# Substitutions in an antibody Fv modelled against a helix-hairpin-helix protein

The target was a helix-hairpin-helix domain-containing protein from Gammaproteobacteria.

Target sequence: MTLSLGALAATVNINAADAETLSKELKGIGPVKAAAIVEYRKHHGAFSSPDQLTQVEGIGVKLLELNRARIVVREQE

Starting Fv, numbered sequentially along each chain: VH: QVQLQESGPGLVKPSETLSLTCTVSGSSFSNSFFHWVRQPPGKGLEGLGVIMPSASEYYNSALMSRVTISKDNSKSQVSLKMSSLTAADTAVYYCARVSVYDEIFVWGQGTTVTVSS VL: DIQMTQSPSSLSASLGDRVTISCSASQGEYKYFNWYQQKPDGTVKLLIYYASNLASGVPSRFSGSGSGTDYTLTISSLQPEDIATYYCQQWSVYSSTFGGGTKLEIK

In silico complex, binder last:
């Protein structure tokens, strides 16, 4: 009994995922907020850290913290 | 409270280009999504396209060859252009706005466009 | 392409009746679903958003239900002011698709 649930948890790359994937995978992020994430990175450049998600209008610290464990800004190896 | 007001010509001729403007007040403009929707007489509502805060555009595939949506953040205006008009383009045209905060459409009052010789 | 089938296309009912209008999408999970009322003057009013949430200022006799591809608008007790055409809408930030409408009349 050594397999942890954390090892099976989905992560989402907020620099690569499309709006549909973002809205499916991120809690409290619906179609409009997901599209806002995609639009933000198109015009301001890639997120360098998960903390920058709060720069997206409509996404505050509460939504960031709700999702922090599942957010990555680059692919895991 | 956001308000949207469509404006443009009431009567246009076939084969010409329709130009409509939606002026937005009472809310932040640059961070909103804007839809154009029309309703021909006695028929249902039809989405024409969407412009995003980034100015990226998405169109109804049936109309995309003839429709262009644009915006001007400094004037808080969204524009619709539709080329090659026919009588089938006679309709009431609406703009609508979606906010990232409440994710609800706020509709303009509509403007009637008649395409006739 | 997504298609919205709304039924019935017209409906006649008596005051106080429970009225049900249905809408079915060919595809549609993970999209927003709204109901609208259009009065004879052309004004479009949001009734229900997110399938079941009552919009501000809308009487509680209106309700929405459904998920996935099948949705229902219900008027629990029909009132004279409910004479209108009702539309369903499925939307994302990339597009908006509407049902064909249901014209509601009072007997």
């Amino acid at each position: 009994m050594t397999l942890s649930l954390g090892a099976l948890a989905a992560t989402v790359n907020i620099n690569a995922a499309d709006a549909e994937t973002l809205s499916k995978e991120l809690k409290g992020i619906g179609p409009v907020k997901a599209a806002a994430i995609v639009e933000y990175r198109k015009h301001h450049g890639a997120f360098s850290s998960p903390d920058q998600l709060t720069q997206v209008e409509g996404i505050g610290v509460k939504l960031l913290e709700l999702n922090r464990a599942r957010i990555v800004v680059r692919e895991q190896e | 409270q956001v308000q949207l007001q469509e404006s443009g010509p009431g009567l246009v001729k076939p084969s010409e280009t329709l130009s409509l403007t939606c002026t937005v007040s009472g809310s932040s403009f640059s961070n909103s999504f804007f839809h154009w929707v029309r309703q021909p007489p006695g028929k249902g509502l039809e989405g024409l396209g969407v412009i995003m805060p980034s100015a990226s555009e998405y169109y109804n595939s049936a109309l995309m060859s003839r429709v262009t949506i644009s915006k001007d953040n400094s004037k808080s205006q969204v524009s619709l252009k539709m080329s090659s008009l026919t009588a089938a383009d006679t309709a009431v045209y609406y703009c609508a706005r979606v906010s990232v905060y409440d994710e609800i459409f706020v509709w303009g009052q509509g403007t009637t466009v008649t395409v006739s010789s | 392409d997504i298609q919205m089938t709304q039924s019935p296309s017209s409906l006649s009912a008596s005051l106080g009746d429970r009225v049900t209008i249905s809408c079915s999408a060919s595809q549609g999970e993970y999209k927003y679903f709204n109901w609208y009322q259009q009065k004879p003057d052309g004004t479009v009013k949001l009734l229900i958003y997110y399938a079941s949430n009552l919009a501000s200022g809308v009487p509680s006799r209106f309700s929405g239900s459904g998920s996935g591809t099948d949705y229902t608008l219900t008027i629990s007790s029909l009132q004279p002011e409910d004479i209108a055409t009702y539309y369903c809408q499925q939307w994302s930030v990339y597009s908006s698709t509407f049902g064909g409408g249901t014209k509601l009349e009072i007997k």

All structures and outcomes described here were computed predictions rather than measurements.

## Heavy-chain Ser54Arg

With heavy-chain Ser54Arg included, the binder was predicted to underperform the starting design. In CDR-H2, the serine had hydrogen-bonded to target Glu39 and rested against both it and target His43. The arginine variant could not be placed reliably, so its contacts offered no explanation, and serine stayed.

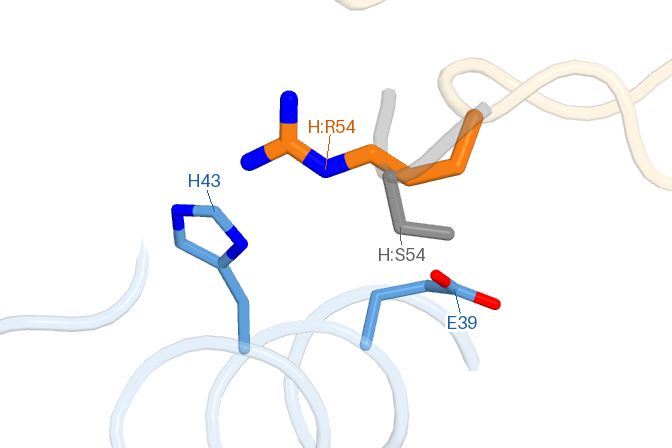
Heavy-chain Ser54Arg, with the old side chain in gray, the new one in orange, and target Glu39 and His43 in blue. Throughout, dashed lines are the polar contacts of just the one model drawn; the text counts only contacts that most of the models share.

## Heavy-chain Val100Ala

For heavy-chain Val100Ala, the verdict was a predicted loss. This CDR-H3 valine had lain against target Val32 and Glu57 while its backbone hydrogen-bonded to target Lys33. Alanine gave no dependable binding mode, perhaps because a lone methyl group could not fill the same space. Valine was retained.

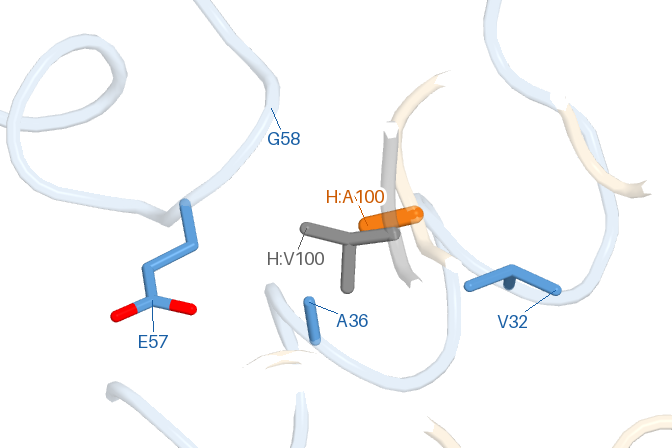
Heavy-chain Val100Ala beside target Val32, Ala36, Glu57 and Gly58.

## Heavy-chain Ser54Leu

Bearing heavy-chain Ser54Leu, the binder was predicted to bind more strongly. Leucine gave up the hydroxyl's hydrogen bond but still lay against target Glu39 and His43. The backbones of heavy-chain Leu54, Ala55 and Ser56 now all bonded to that glutamate, suggesting that the larger nonpolar side chain helped seat the loop around the carboxylate. This became the best design so far.

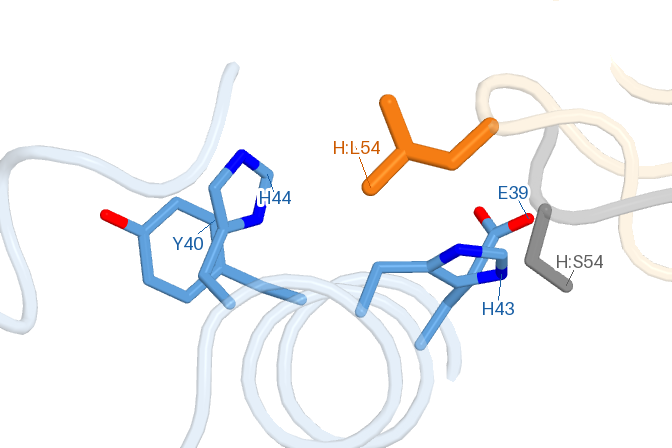
Heavy-chain Ser54Leu beside target Glu39, Tyr40, His43 and His44.

## Heavy-chain Val100Ser

As long as it carried heavy-chain Val100Ser, the binder was expected to trail the best design so far. The backbone bond to target Lys33 survived, but contact with target Val32 and Glu57 disappeared, and heavy-chain Tyr101 also lost its packing against that glutamate. A small polar residue apparently could not replace valine's nonpolar surface, and the substitution was dropped.

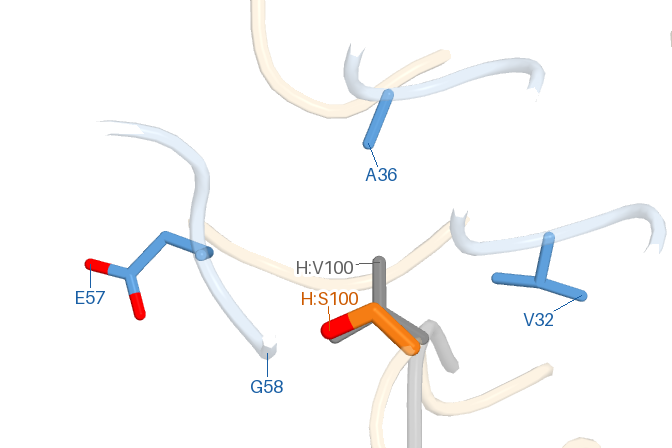
Heavy-chain Val100Ser with target Val32, Ala36, Glu57 and Gly58.

## Heavy-chain Leu54Asp

Heavy-chain Leu54Asp returned a large predicted loss. Leucine had rested on target Glu39 and His43, whereas aspartate yielded no reliable complex. Removing nonpolar bulk and placing a negative charge near the glutamate may both have contributed. Leucine was kept.

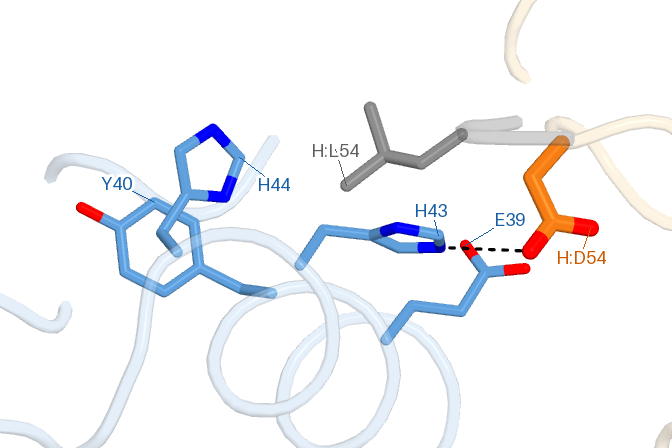
Heavy-chain Leu54Asp with target Glu39, Tyr40, His43 and His44.

## Light-chain Tyr32Arg

Carrying light-chain Tyr32Arg, the binder was modelled as binding far less strongly. The CDR-L1 tyrosine had hydrogen-bonded to target Ser23 and leaned on target Pro31, while the arginine variant found no well-defined position. Aromatic rings pair well with proline, and a flexible cation was probably a poor substitute. Tyrosine remained.

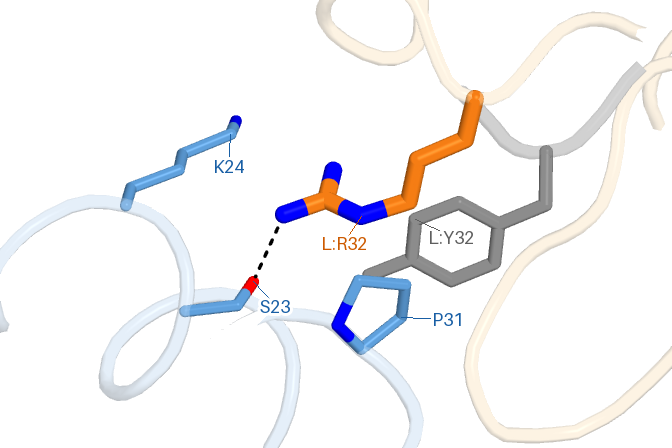
Light-chain Tyr32Arg near target Ser23, Lys24 and Pro31.

## Light-chain Tyr94Trp

With light-chain Tyr94Trp included, the binder was predicted to track the best design so far closely. The CDR-L3 tyrosine had only grazed target Ala19 and Val38. The larger indole made fuller contact with that alanine, but brought no evident benefit and was not carried forward.

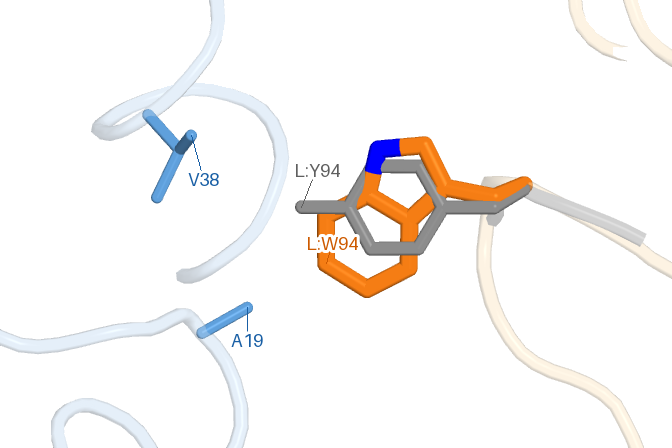
Light-chain Tyr94Trp near target Ala19 and Val38.

## Heavy-chain Leu54Ala

The computed verdict on heavy-chain Leu54Ala was a large loss. Without leucine's bulk against target Glu39 and His43, no trustworthy arrangement emerged. Because alanine added no charge, the result suggested that leucine's nonpolar surface itself mattered. The variant was discarded.

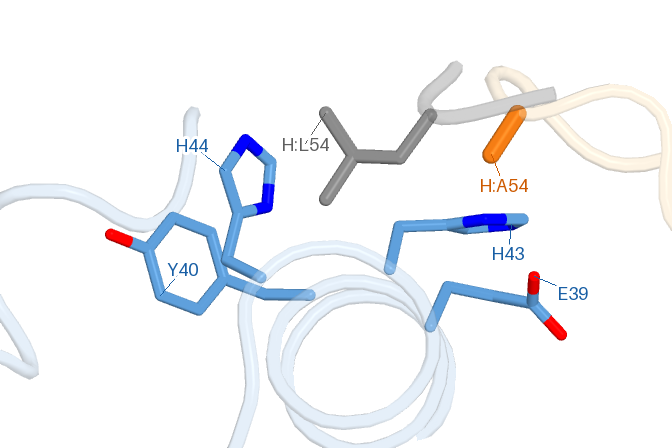
Heavy-chain Leu54Ala beside target Glu39, Tyr40, His43 and His44.

## Heavy-chain Tyr58Phe

Bearing heavy-chain Tyr58Phe, the binder had essentially unchanged predicted strength. The CDR-H2 tyrosine had merely brushed target Lys42, and phenylalanine made no consistent target contact, although heavy-chain Val98 gained one with target Val32. The hydroxyl seemed dispensable, but the substitution was not adopted.

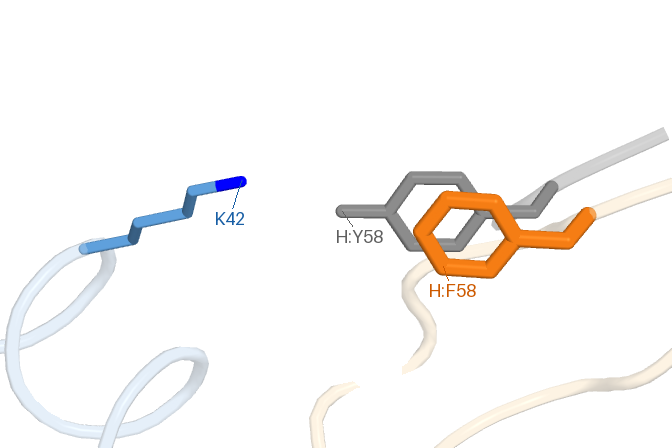
Heavy-chain Tyr58Phe near target Lys42.

## Heavy-chain Val100Phe

As long as heavy-chain Val100Phe was present, the binder was expected to underperform the best design so far. Phenylalanine preserved valine's contacts and also reached target Ala36. However, packing was lost between heavy-chain Phe33 and target Ala35, and between heavy-chain Tyr101 and target Glu57, as though the ring had displaced its neighbours. Valine stayed, its intermediate size apparently fitting better than either smaller or larger residues.

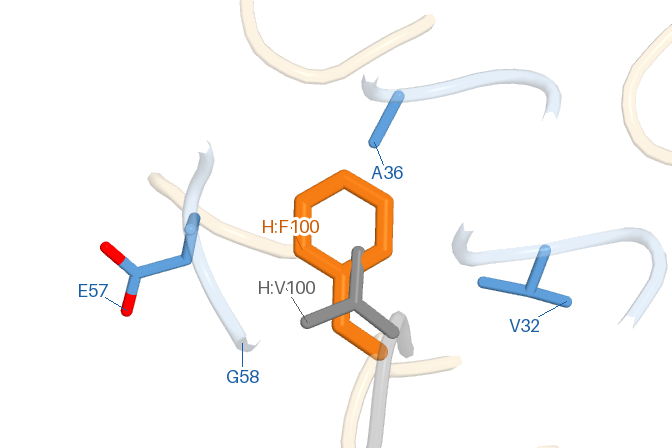
Heavy-chain Val100Phe among target Val32, Ala36, Glu57 and Gly58.

## Heavy-chain Pro53Leu

Heavy-chain Pro53Leu returned a large predicted gain. The CDR-H2 proline had scarcely reached target Glu39, whereas leucine bonded to it through the backbone and lay against target Glu57. Proline lacks an amide hydrogen, so its replacement plausibly supplied another donor for the carboxylate along with new packing surface.

In CDR-H3, heavy-chain Val98 gained contact with target Val32, while heavy-chain Glu103 met target Gly30 and hydrogen-bonded to the backbone of target Lys33. The heavy-chain Pro53Leu/Ser54Leu variant became the best design so far.

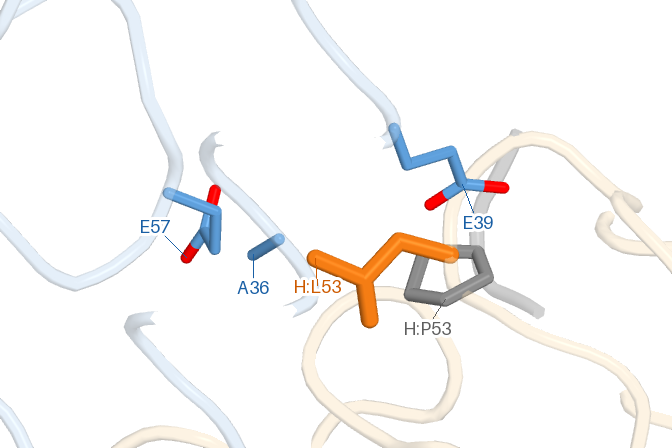
Heavy-chain Pro53Leu with target Ala36, Glu39 and Glu57.

## Heavy-chain Leu54Arg

Carrying heavy-chain Leu54Arg, the binder was predicted to bind much less strongly. Arginine kept leucine's interactions with target Glu39 and His43 and extended to target Tyr40 and His44. Meanwhile, heavy-chain Phe33 parted from target Ala36, and light-chain Tyr94 from target Ala35. Accommodating the long, charged side chain may have disturbed packing elsewhere, outweighing any attraction to the glutamate. Leucine was retained.

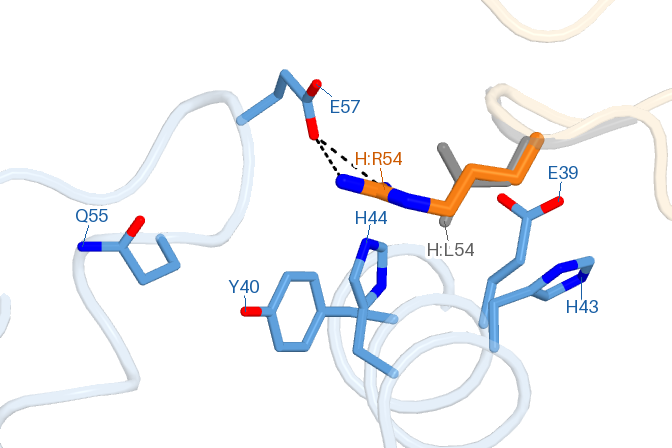
Heavy-chain Leu54Arg with target Glu39, Tyr40, His43, His44, Gln55 and Glu57.

## Heavy-chain Phe33Tyr

With heavy-chain Phe33Tyr included, the binder was predicted to fall behind the best design so far. The CDR-H1 phenylalanine had covered target Val32, Ala35 and Ala36. Tyrosine hydrogen-bonded to the backbones of target Val32 and Ala36 but no longer packed against the latter.

Also lost were the hydrogen bonds from heavy-chain Glu103 to the target Lys33 backbone and from light-chain Tyr32 to target Ser23, along with the contact between light-chain Tyr94 and target Ala35. Fitting a hydroxyl into this nonpolar patch seemed to cost more than it returned, and phenylalanine stayed.

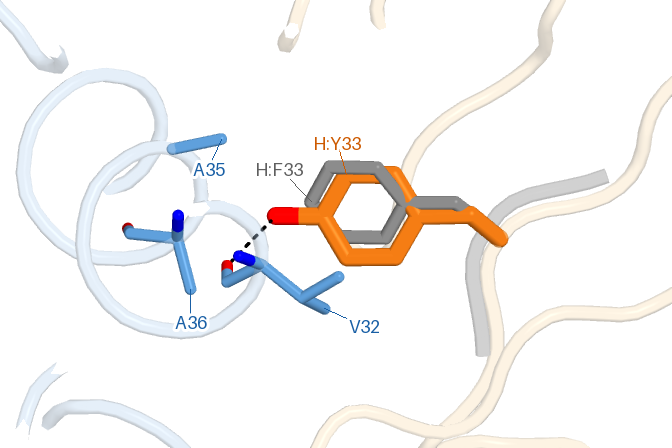
Heavy-chain Phe33Tyr against target Val32, Ala35 and Ala36.

## Light-chain Val93Pro

For light-chain Val93Pro, the verdict was a predicted gain. The CDR-L3 valine had touched target Pro31, Val32 and Ala35, and proline kept only the first and last. The contacts therefore did not explain the improvement, although proline may have stiffened the loop in a suitable shape. This variant became the best design so far.

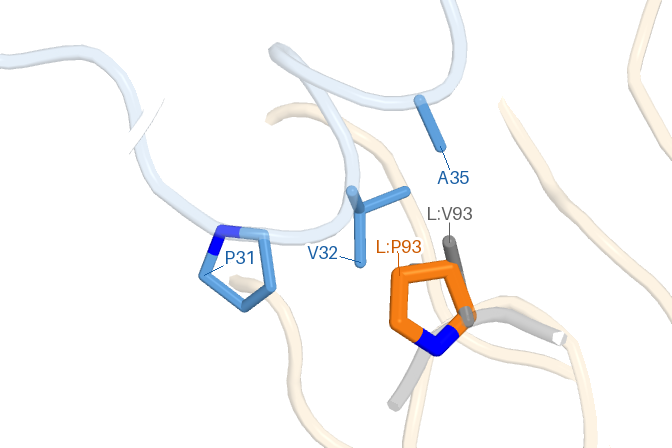
Light-chain Val93Pro beside target Pro31, Val32 and Ala35.

## Light-chain Tyr32Arg in the light-chain Pro93 background

Bearing light-chain Tyr32Arg, this binder was predicted to bind far more weakly, and again could not be positioned with confidence. Here the tyrosine had rested on target Pro31 without bonding to target Ser23, which pointed to ring packing as the likelier common factor in both losses. Tyrosine was kept.

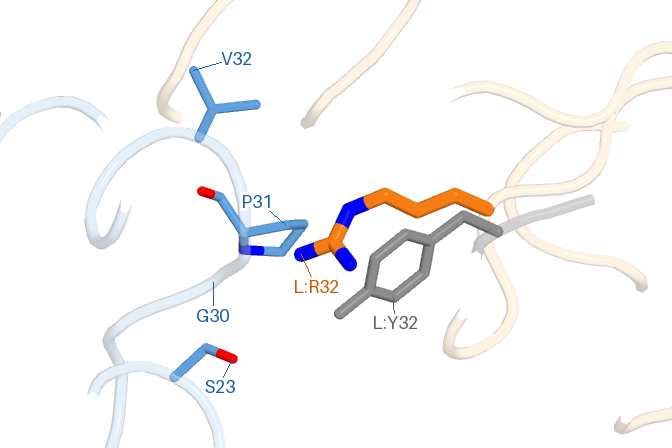
Light-chain Tyr32Arg, superimposed on the earlier design's pose, with target Ser23, Gly30, Pro31 and Val32.

## Heavy-chain Pro53Leu/Ser54Leu with light-chain Val93Pro

The best design overall combined these three substitutions. It was predicted to be far better than the starting design, and its interface was modelled with confidence.

Final sequence: VH: QVQLQESGPGLVKPSETLSLTCTVSGSSFSNSFFHWVRQPPGKGLEGLGVIMLLASEYYNSALMSRVTISKDNSKSQVSLKMSSLTAADTAVYYCARVSVYDEIFVWGQGTTVTVSS VL: DIQMTQSPSSLSASLGDRVTISCSASQGEYKYFNWYQQKPDGTVKLLIYYASNLASGVPSRFSGSGSGTDYTLTISSLQPEDIATYYCQQWSPYSSTFGGGTKLEIK

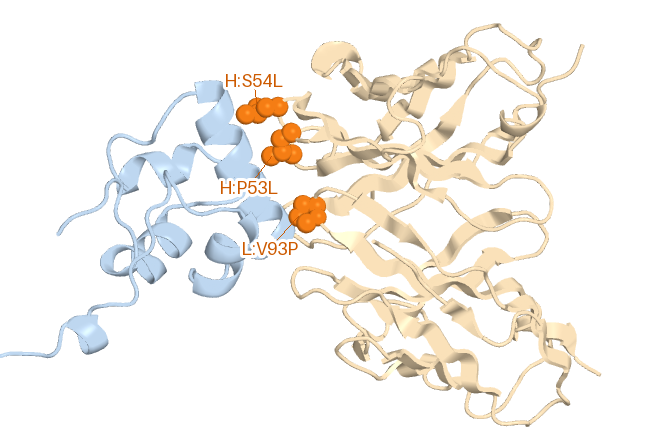
The whole final complex, with the target in pale blue, the binder in pale orange, and the side chains that differ from the start as orange spheres.

The predictions favored a binder that surrounded target Glu39 with backbone hydrogen bonds from heavy-chain positions 53 to 56. Leucine served best among the residues tried at heavy-chain positions 53 and 54, reaching target Glu57 and His43 respectively. Over the nonpolar helical patch of target Pro31, Val32, Ala35 and Ala36, they favored a hydroxyl-free ring at heavy-chain 33, a medium-sized nonpolar valine at heavy-chain 100, an aromatic tyrosine at light-chain 32 and proline at light-chain 93. Heavy-chain Tyr101 and Glu103 and light-chain Tyr30 and Trp91 also lined the modelled interface but were never varied, while heavy-chain 58 and light-chain 94 tolerated the aromatic exchanges tried.

The predictions disfavored small or charged residues at heavy-chain 54, smaller or much bulkier ones at heavy-chain 100, tyrosine at heavy-chain 33 and arginine at light-chain 32. Neither a nearby opposite charge nor additional contacts ensured a predicted gain, particularly when existing packing was lost in exchange.